# Side-chain swaps in a nanobody against a Burkholderiales TPP-binding domain protein

The starting design is a 115-residue nanobody that sets all three CDR loops against a patch of helices and adjoining loops. Its target is a thiamine pyrophosphate enzyme TPP-binding domain-containing protein from Burkholderiales. The structures here are computed, so every effect on binding is a prediction rather than a measurement.

Target sequence: MNLGHACAAIAAARKSLCPQAPLVATMSAQFVFDMLGEKERRIDSVPLMGGAAGLGLGIALAQPELPVIVVDGDASLLMELGGLVTVAHNKPRHFVHFVVHNSAQFNGLINLPTAGSEPTCDFGGMARAAGYDEVHRIDSIEALSAMLPTILSQQGTTFVDLVVAADPRRVGPEAPQPLLPELQFVRMRHAVRQLRSTLNG

Starting nanobody: QLQLVESGGGLVQAGGSMRLSCAASRNLTDYVNGWHRQAPGKQRELVAKILASYIRYADSVKGRFTISRDNTKNTVYLQMNSLKVEDTAVYYCAAQDYETYELYWGQGTQVTVSS

Predicted complex (target, then binder):
């Protein structure tokens, strides 16, 4: 399963099943959603890596009737692993937490290997121990597409370990990463304002 | 090097229909495909995007245009119905590799809608 197809499946399922659901994205998933033009009700936790779950939780507590979808990275999760406990403790009514398990952290225009990319890192086990209600591990697009209706309709907290292919791409000057506007904070401010306006009517 | 070749453009009367095709030099499964257009004196704008089951349209064409892809033929289509004079533009096929972010364009095909 590759990242682009996983993000496309999540975006298509959100659009058809819960278009009102706020979407919180980080790192490589952000770039795929940008490429798709999936802008409605979306906030990115960049440049604040590790903040995706906390940002999604804040939205879920403010809007308890809405499902909230978080598409997190494995390195991002590891940066704020205690966020799993915080989410589970606060018991949001409808919180779906995807973690892209892909072997790389995108930061500073480079890809970095992560400890979470190894088979021994059990993110689902960590989420269950933290108190998440449902835990899934998915490694094929067929399984993801079949499970998305269930995953997006589950009440409480759902954690999904999305196992995607490692990116074989070289890092460095000869393999440049997408140029983000240096105004990432301005982008985040605009997204927050737009979401608040949409949710408050 | 991915090459994209558009075909199917031309002159059409308002209210008519037209289908654009974009033939690719290799498989498109791992590309975000799109159609863009540029009217005289305007900037190039998105018309439609497709990746797997995800499809997005510009508001100005929603309900009138349909993007589709045939991976067995390495071809992207744009079916345009209920054409308006405002749809007159050069239409460009695009493909973007979502792993490398490389963006490829076709040479464009003229669509002219007469009143």
């Amino acid at each position: 399963m590759n990242l682009g197809h996983a993000c496309a499946a999540i975006a298509a399922a959100r659009k058809s099943l819960c278009p009102q659901a706020p979407l919180v994205a980080t790192m490589s998933a952000q770039f795929v959603f940008d490429m798709l033009g999936e802008k409605e009700r979306r906030i990115d936790s960049v440049p604040l890596m590790g903040g995706a779950a906390g940002l999604g939780l804040g939205i879920a507590l403010a809007q308890p009737e809405l499902p909230v979808i978080v598409v997190d990275g494995d390195a991002s999760l590891l940066m704020e692993l205690g966020g799993l406990v915080t989410v589970a403790h606060n018991k949001p009514r409808h919180f779906v937490h995807f973690v892209v398990h892909n072997s790389a952290q995108f930061n500073g225009l480079i890809n970095l290997p992560t400890a979470g990319s190894e088979p021994t890192c059990d993110f689902g086990g960590m989420a269950r121990a933290a108190g998440y209600d449902e835990v899934h591990r998915i490694d094929s697009i067929e399984a993801l597409s079949a499970m998305l209706p269930t995953i997006l309709s589950q009440q409480g907290t759902t954690f999904v370990d999305l196992v995607v292919a490692a990116d074989p791409r070289r890092v460095g000057p000869e393999a440049p990463q997408p140029l983000l506007p240096e105004l990432q904070f301005v982008r985040m401010r605009h997204a927050v304002r737009q979401l608040r306006s949409t949710l408050n009517g | 090097q991915l090459q994209l070749v558009e075909s199917g453009g031309g002159l059409v009367q308002a209210g008519g229909s037209m289908r654009l095709s974009c033939a690719a030099s290799r498989n498109l499964t791992d590309y975000v495909n799109g159609w863009h257009r540029q009217a005289p004196g305007k900037q190039r704008e998105l018309v439609a995007k497709i990746l797997a089951s995800y499809i997005r349209y510009a508001d100005s064409v929603k309900g009138r245009f349909t993007i589709s892809r045939d991976n067995t033929k390495n071809t992207v289509y744009l079916q345009m119905n209920s054409l308006k004079v405002e749809d007159t533009a050069v239409y460009y096929c695009a493909a973007q590799d979502y792993e490398t972010y490389e963006l490829y364009w076709g040479q464009g095909t003229q669509v002219t809608v007469s009143s």

Residues are numbered sequentially along each chain, not by an antibody scheme. In CDR1, T29 and D30 hydrogen-bond to target H5 and N2, while V32 rests on target M35 and L36. In CDR2, L51 and Y54 lie against the target helices, K49 bonds to the backbone of target M35, and R56 pairs with target E40. CDR3 gathers Q96, Y98 and Y101 around target M35. Each mutant is compared with the parent sequence, meaning the best design so far.

1. What does Y54M do in CDR2? It is predicted to destabilize the complex severely, and the parent sequence stays. The tyrosine lies against target A8, A11, A12, L36 and E38, and hydrogen-bonds to E38. The mutant cannot be placed reliably on the target, so the explanation is an inference: methionine offers neither a broad ring to cover the alanines nor a hydroxyl for the glutamate.

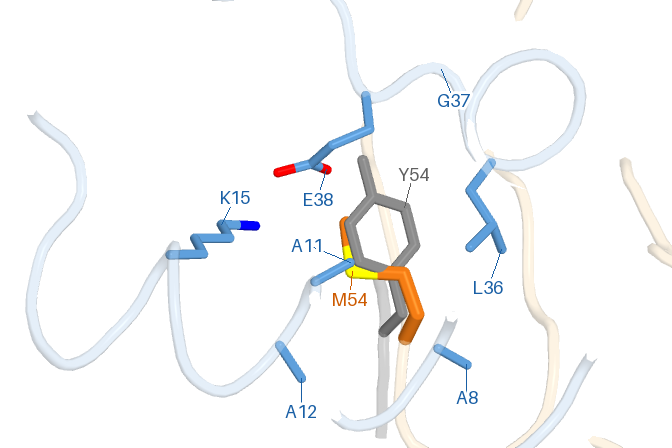
Y54M, with the old side chain in gray, the new one in orange, and target residues including A8, A11, A12, L36 and E38 in blue. Here and below, any dashes link polar atoms that lie close in one sampled model; a bond that most other predictions lack is treated as absent in the text.

2. How do E99Q and Y101R fare together in CDR3? The pair is predicted to stabilize the complex, and both swaps enter the parent sequence. E99 only grazes target R169, whereas Q99 hydrogen-bonds to target D167. R101 keeps the tyrosine's contacts with target F31, M35 and P178. Removing a negative charge near D167 may help, but neither swap can be credited separately.

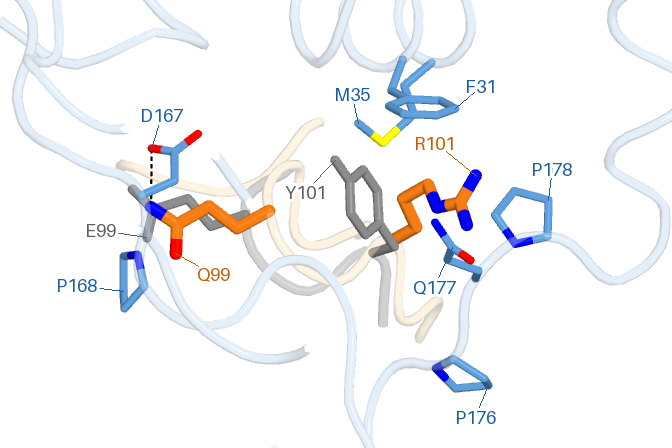
Y101R and E99Q with target F31, M35, D167, P168 and P178.

3. What happens with K49S in CDR2 plus R101S in CDR3? A large destabilization is predicted, so neither is kept. S49 loses the lysine's bond to the target M35 backbone and its contact with target L36, while S101 only brushes target M35 and P178. Binder V32, Y54 and I55 also lose contacts. Serine seems too short at both sites, though their shares of the damage are unknown.

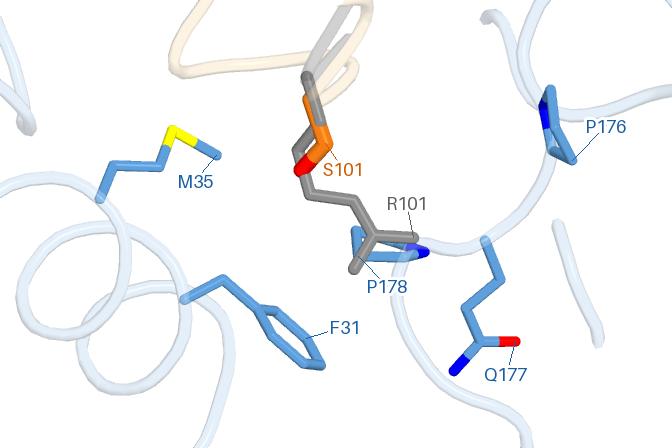
R101S beside target F31, M35 and P178.

4. Does T29D in CDR1 make a difference? Predicted stability is essentially unchanged, and T29 stays. The hydrogen bond to target H5 comes from this residue's backbone, so aspartate makes it too. Neighboring binder D30 loses its bond to target N2 without evident cost.

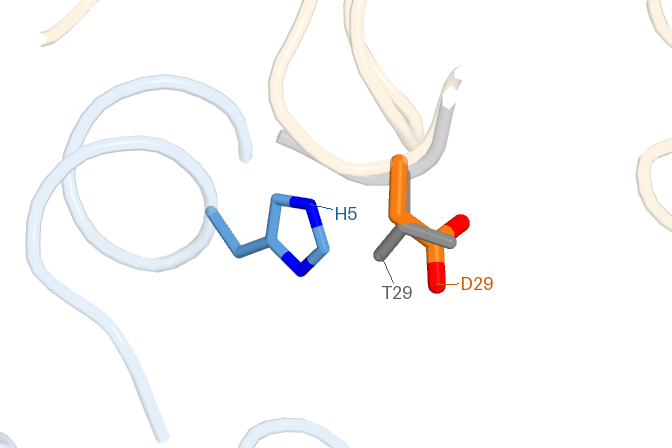
T29D next to target H5.

5. What follows from reversing a CDR2 charge with K49E? The swap is predicted to destabilize the complex greatly and is dropped. No dependable bound arrangement emerges. Lysine can donate a hydrogen bond to the backbone of target M35 while leaning on target L36. Glutamate cannot ordinarily donate that bond, and it may also be repelled by nearby target D34.

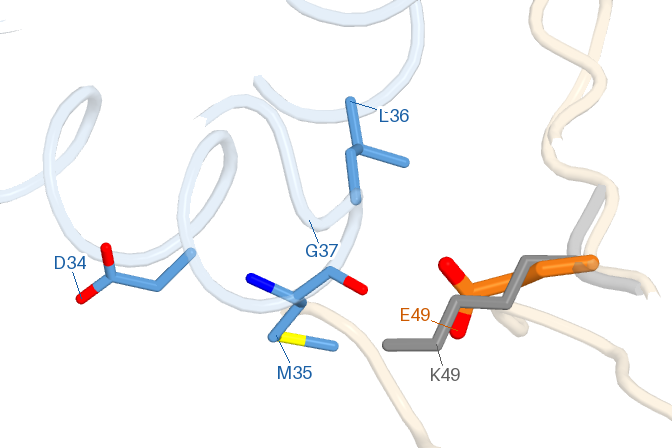
K49E with target D34, M35, L36 and G37.

6. How does A52L in CDR2 play out? It is predicted to stabilize the complex and joins the parent sequence. Alanine touches target H5, while leucine keeps that contact and reaches target I141, plausibly burying more nonpolar surface. Elsewhere, binder Y98 gains contact with target L3, and the backbone of binder I55 loses its bond to target K15.

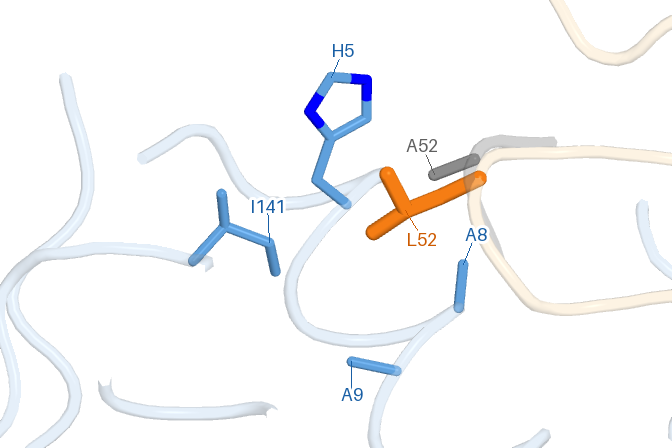
A52L among target H5, A8, A9 and I141.

7. What about Q99F in CDR3? The modeled complex is about as stable as before, so Q99 remains. In this parent, glutamine rests against target D167. Phenylalanine extends that contact to target R169, but binder Y98 loses touch with target M35. The changes may cancel, or this target loop may offer little to a ring.

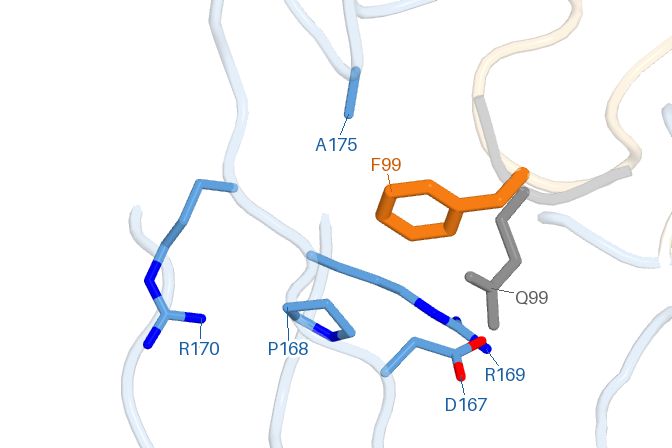
Q99F near target D167, P168 and R169.

8. What is the effect of Y98I, one position earlier? The prediction is a more stable complex, and I98 is carried forward. Tyrosine hydrogen-bonds to target N2 and touches N2, L3, G4 and M35, of which isoleucine retains only G4 and M35. Binder D30 gains a bond to target H5, while binder L51 leaves target G4. A smaller side chain may let the loops settle more comfortably, but the contacts alone do not clearly explain the gain.

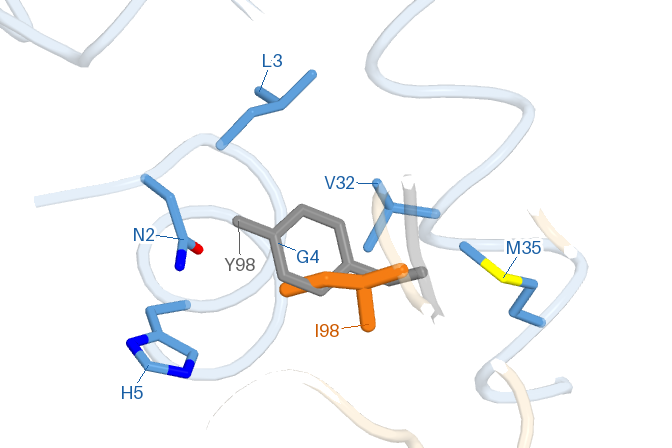
Y98I with target N2, L3, G4, H5 and M35.

9. Does Q99W change the picture? It has no appreciable effect on predicted stability and is not adopted. Glutamine now sits against target P168, whereas tryptophan spreads across target N2, D167, P168 and R169. Binder R101 is no longer close to the like-charged target R169, but binder I98 loses target G4. As with phenylalanine, broader contact here brings no net benefit.

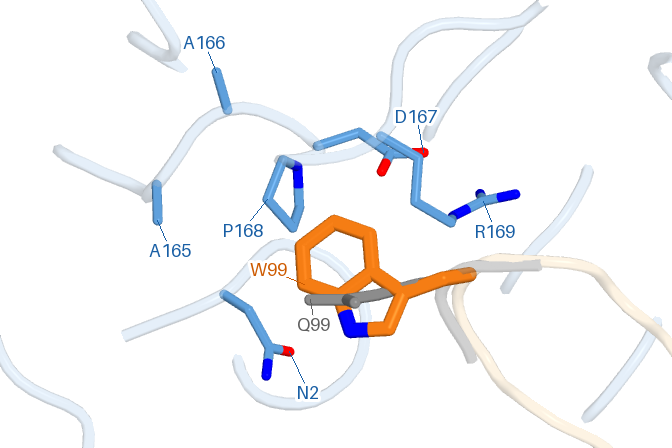
Q99W beside target N2, D167, P168 and R169.

10. How does Y54H in CDR2 combine with Q96W in CDR3? Together they are predicted to destabilize the complex sharply, leaving the parent sequence in place. Histidine still covers target A8, A11, A12 and L36, but loses both the contact and the hydrogen bond with target E38. W96 touches target M35, as glutamine does. Binder R101 loses M35 and binder V32 loses L36, although binder I55 regains its bond to target K15. The missing E38 bond, crowding by tryptophan, or both could be responsible.

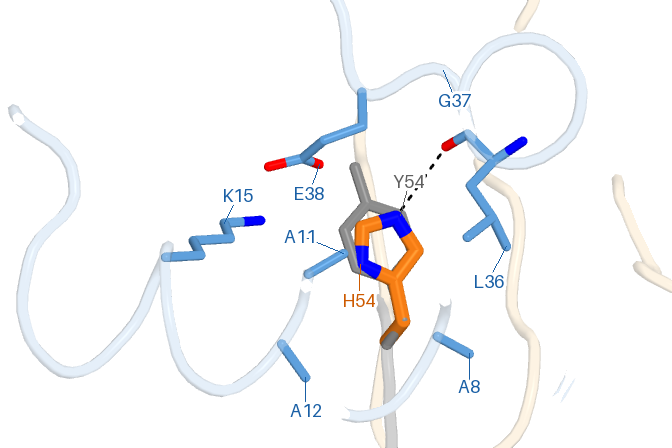
Y54H with target A8, A11, A12, L36 and E38.

11. What does K49F bring to CDR2? Strong destabilization is predicted, and lysine stays. Phenylalanine touches target L36 but cannot hydrogen-bond to the target M35 backbone, and binder V32 loses L36. New bonds from binder Y54 to the L36 backbone and from binder I55 to target K15 apparently fail to compensate. Taken with the serine and glutamate mutants, this suggests that lysine's hydrogen bond, and perhaps its charge, matters beyond filling space.

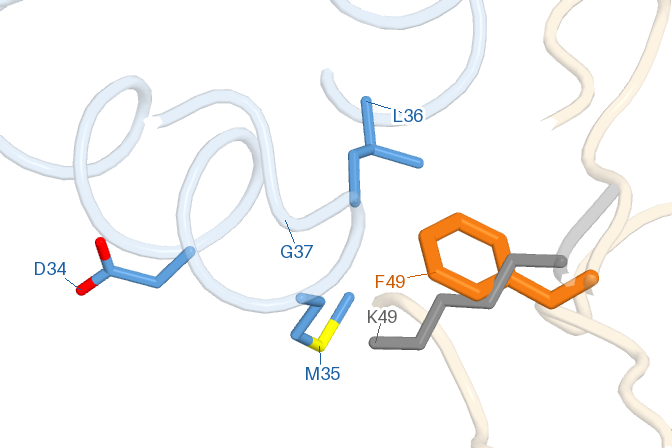
K49F alongside target D34, M35, L36 and G37.

12. Does S53D in CDR2 matter? It is predicted to be roughly neutral, so serine is retained. Both side chains merely skim target A12, which probably leaves room for the charge. Binder I98 loses target M35 and binder R101 moves clear of target R169, with no net effect apparent.

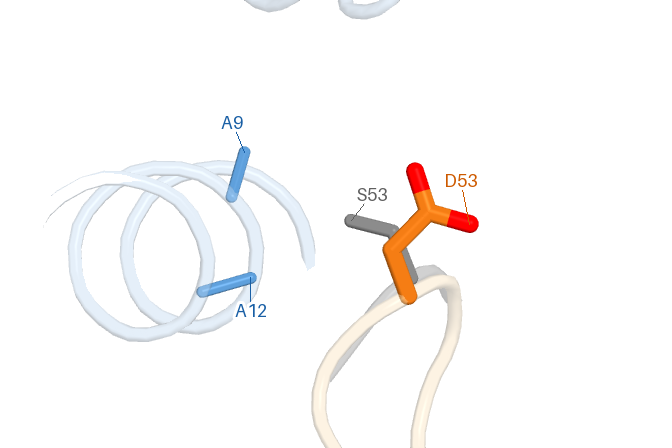
S53D near target A9 and A12.

13. What comes of T29S in CDR1? Computed stability holds level, and the parent sequence is unchanged. The backbone bond to target H5 persists, so threonine's extra methyl group seems to contribute little.

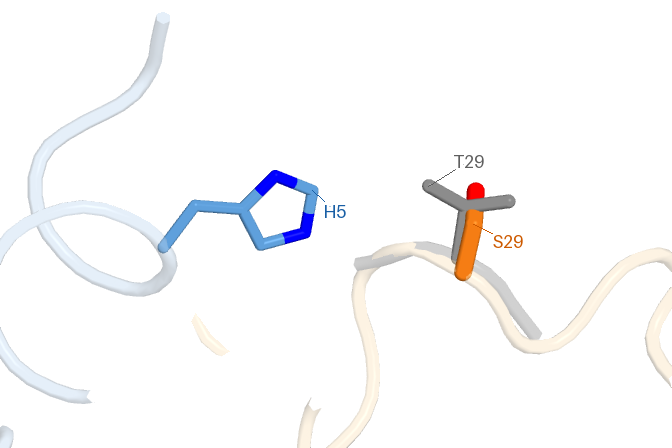
T29S beside target H5.

14. How about T29Q in CDR1 with I55N in CDR2? The pair is predicted neither to stabilize nor to destabilize the complex noticeably, and is not kept. Q29 preserves the backbone bond to target H5. Where I55 hardly reaches target K15, N55 bonds to it through its backbone. Binder Y54 gains a bond to the target L36 backbone, while binder I98 loses target M35. Added hydrogen bonds do not automatically improve a design.

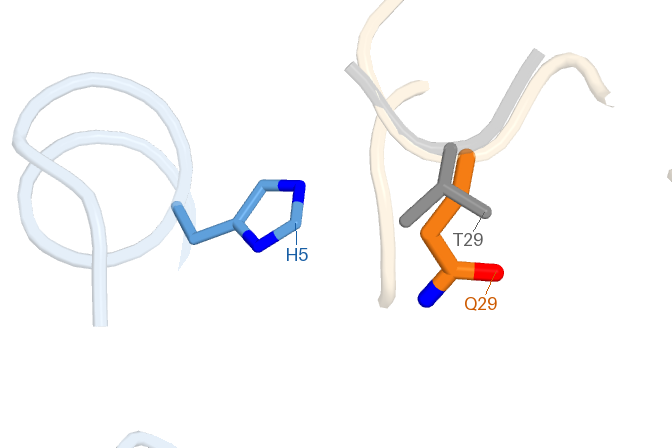
T29Q with target H5.

15. What does R56N do in CDR2? Little change in stability is expected, and R56 remains. Arginine forms a salt bridge with target E40 and bonds to the target G37 backbone, but it also sits near positively charged target K15. Asparagine bonds to the backbone of target L36 and G37, while binder I98 loses target M35. Relief from repulsion and the new bond may offset the lost salt bridge.

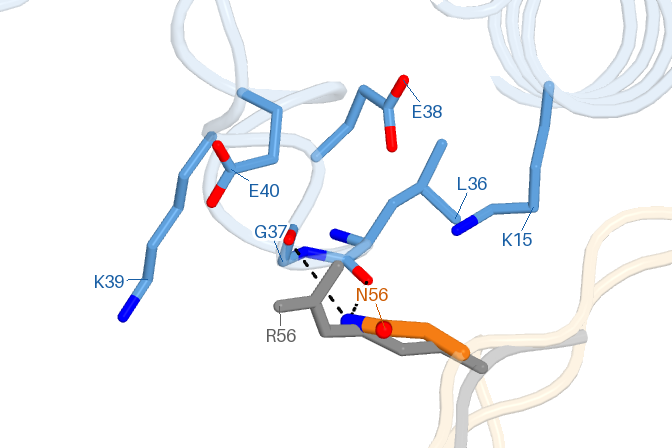
R56N among target K15, L36, G37 and E40.

16. How does S53A fare in CDR2? Predicted stability stays about the same, so the swap is left out. Alanine, like serine, makes only glancing contact with target A12, suggesting that the hydroxyl does little at the interface.

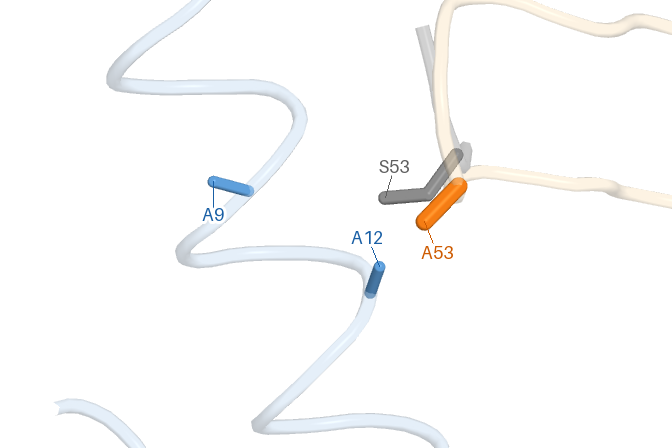
S53A next to target A9 and A12.

The best design overall is mutant 8, which carries A52L, Y98I, E99Q and Y101R. It is predicted to form a far more stable complex than the starting design, and its interface is modeled with confidence.

Final nanobody: QLQLVESGGGLVQAGGSMRLSCAASRNLTDYVNGWHRQAPGKQRELVAKILLSYIRYADSVKGRFTISRDNTKNTVYLQMNSLKVEDTAVYYCAAQDIQTRELYWGQGTQVTVSS

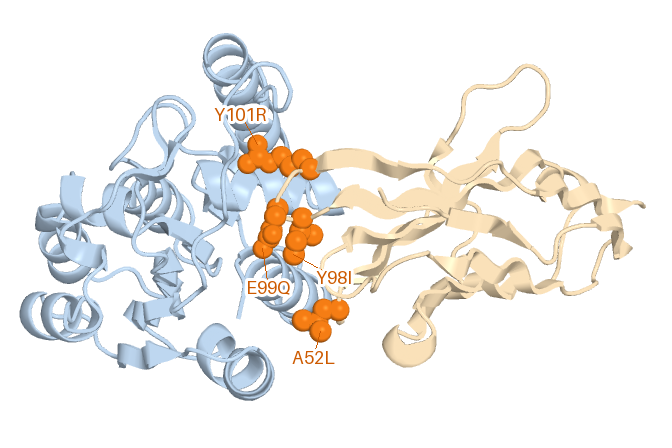
The whole final complex, with the target in pale blue, the nanobody in pale orange, and side chains that differ from the start as orange spheres.

What does this target want from a binder? The predictions favor nonpolar cover over target A8, M35 and L36, supported by well-placed hydrogen bonds. Binder positions 49 and 54 appear to carry the interface: a lysine that reaches the target M35 backbone, and a tyrosine that covers the helix alanines while bonding to target E38. They also favor leucine at 52, reaching target I141, and isoleucine over tyrosine at 98. Glutamine at 99 and arginine at 101 are favored as a pair, with the long arginine lying against target F31 and M35.

The same predictions argue against replacing binder K49 or Y54. Serine at 101 and tryptophan at 96 are suspect too, though each appears only alongside another swap. Aromatic bulk at 99 adds no clear benefit, while binder positions 29, 53, 55 and 56 tolerate the swaps tried without a predicted gain.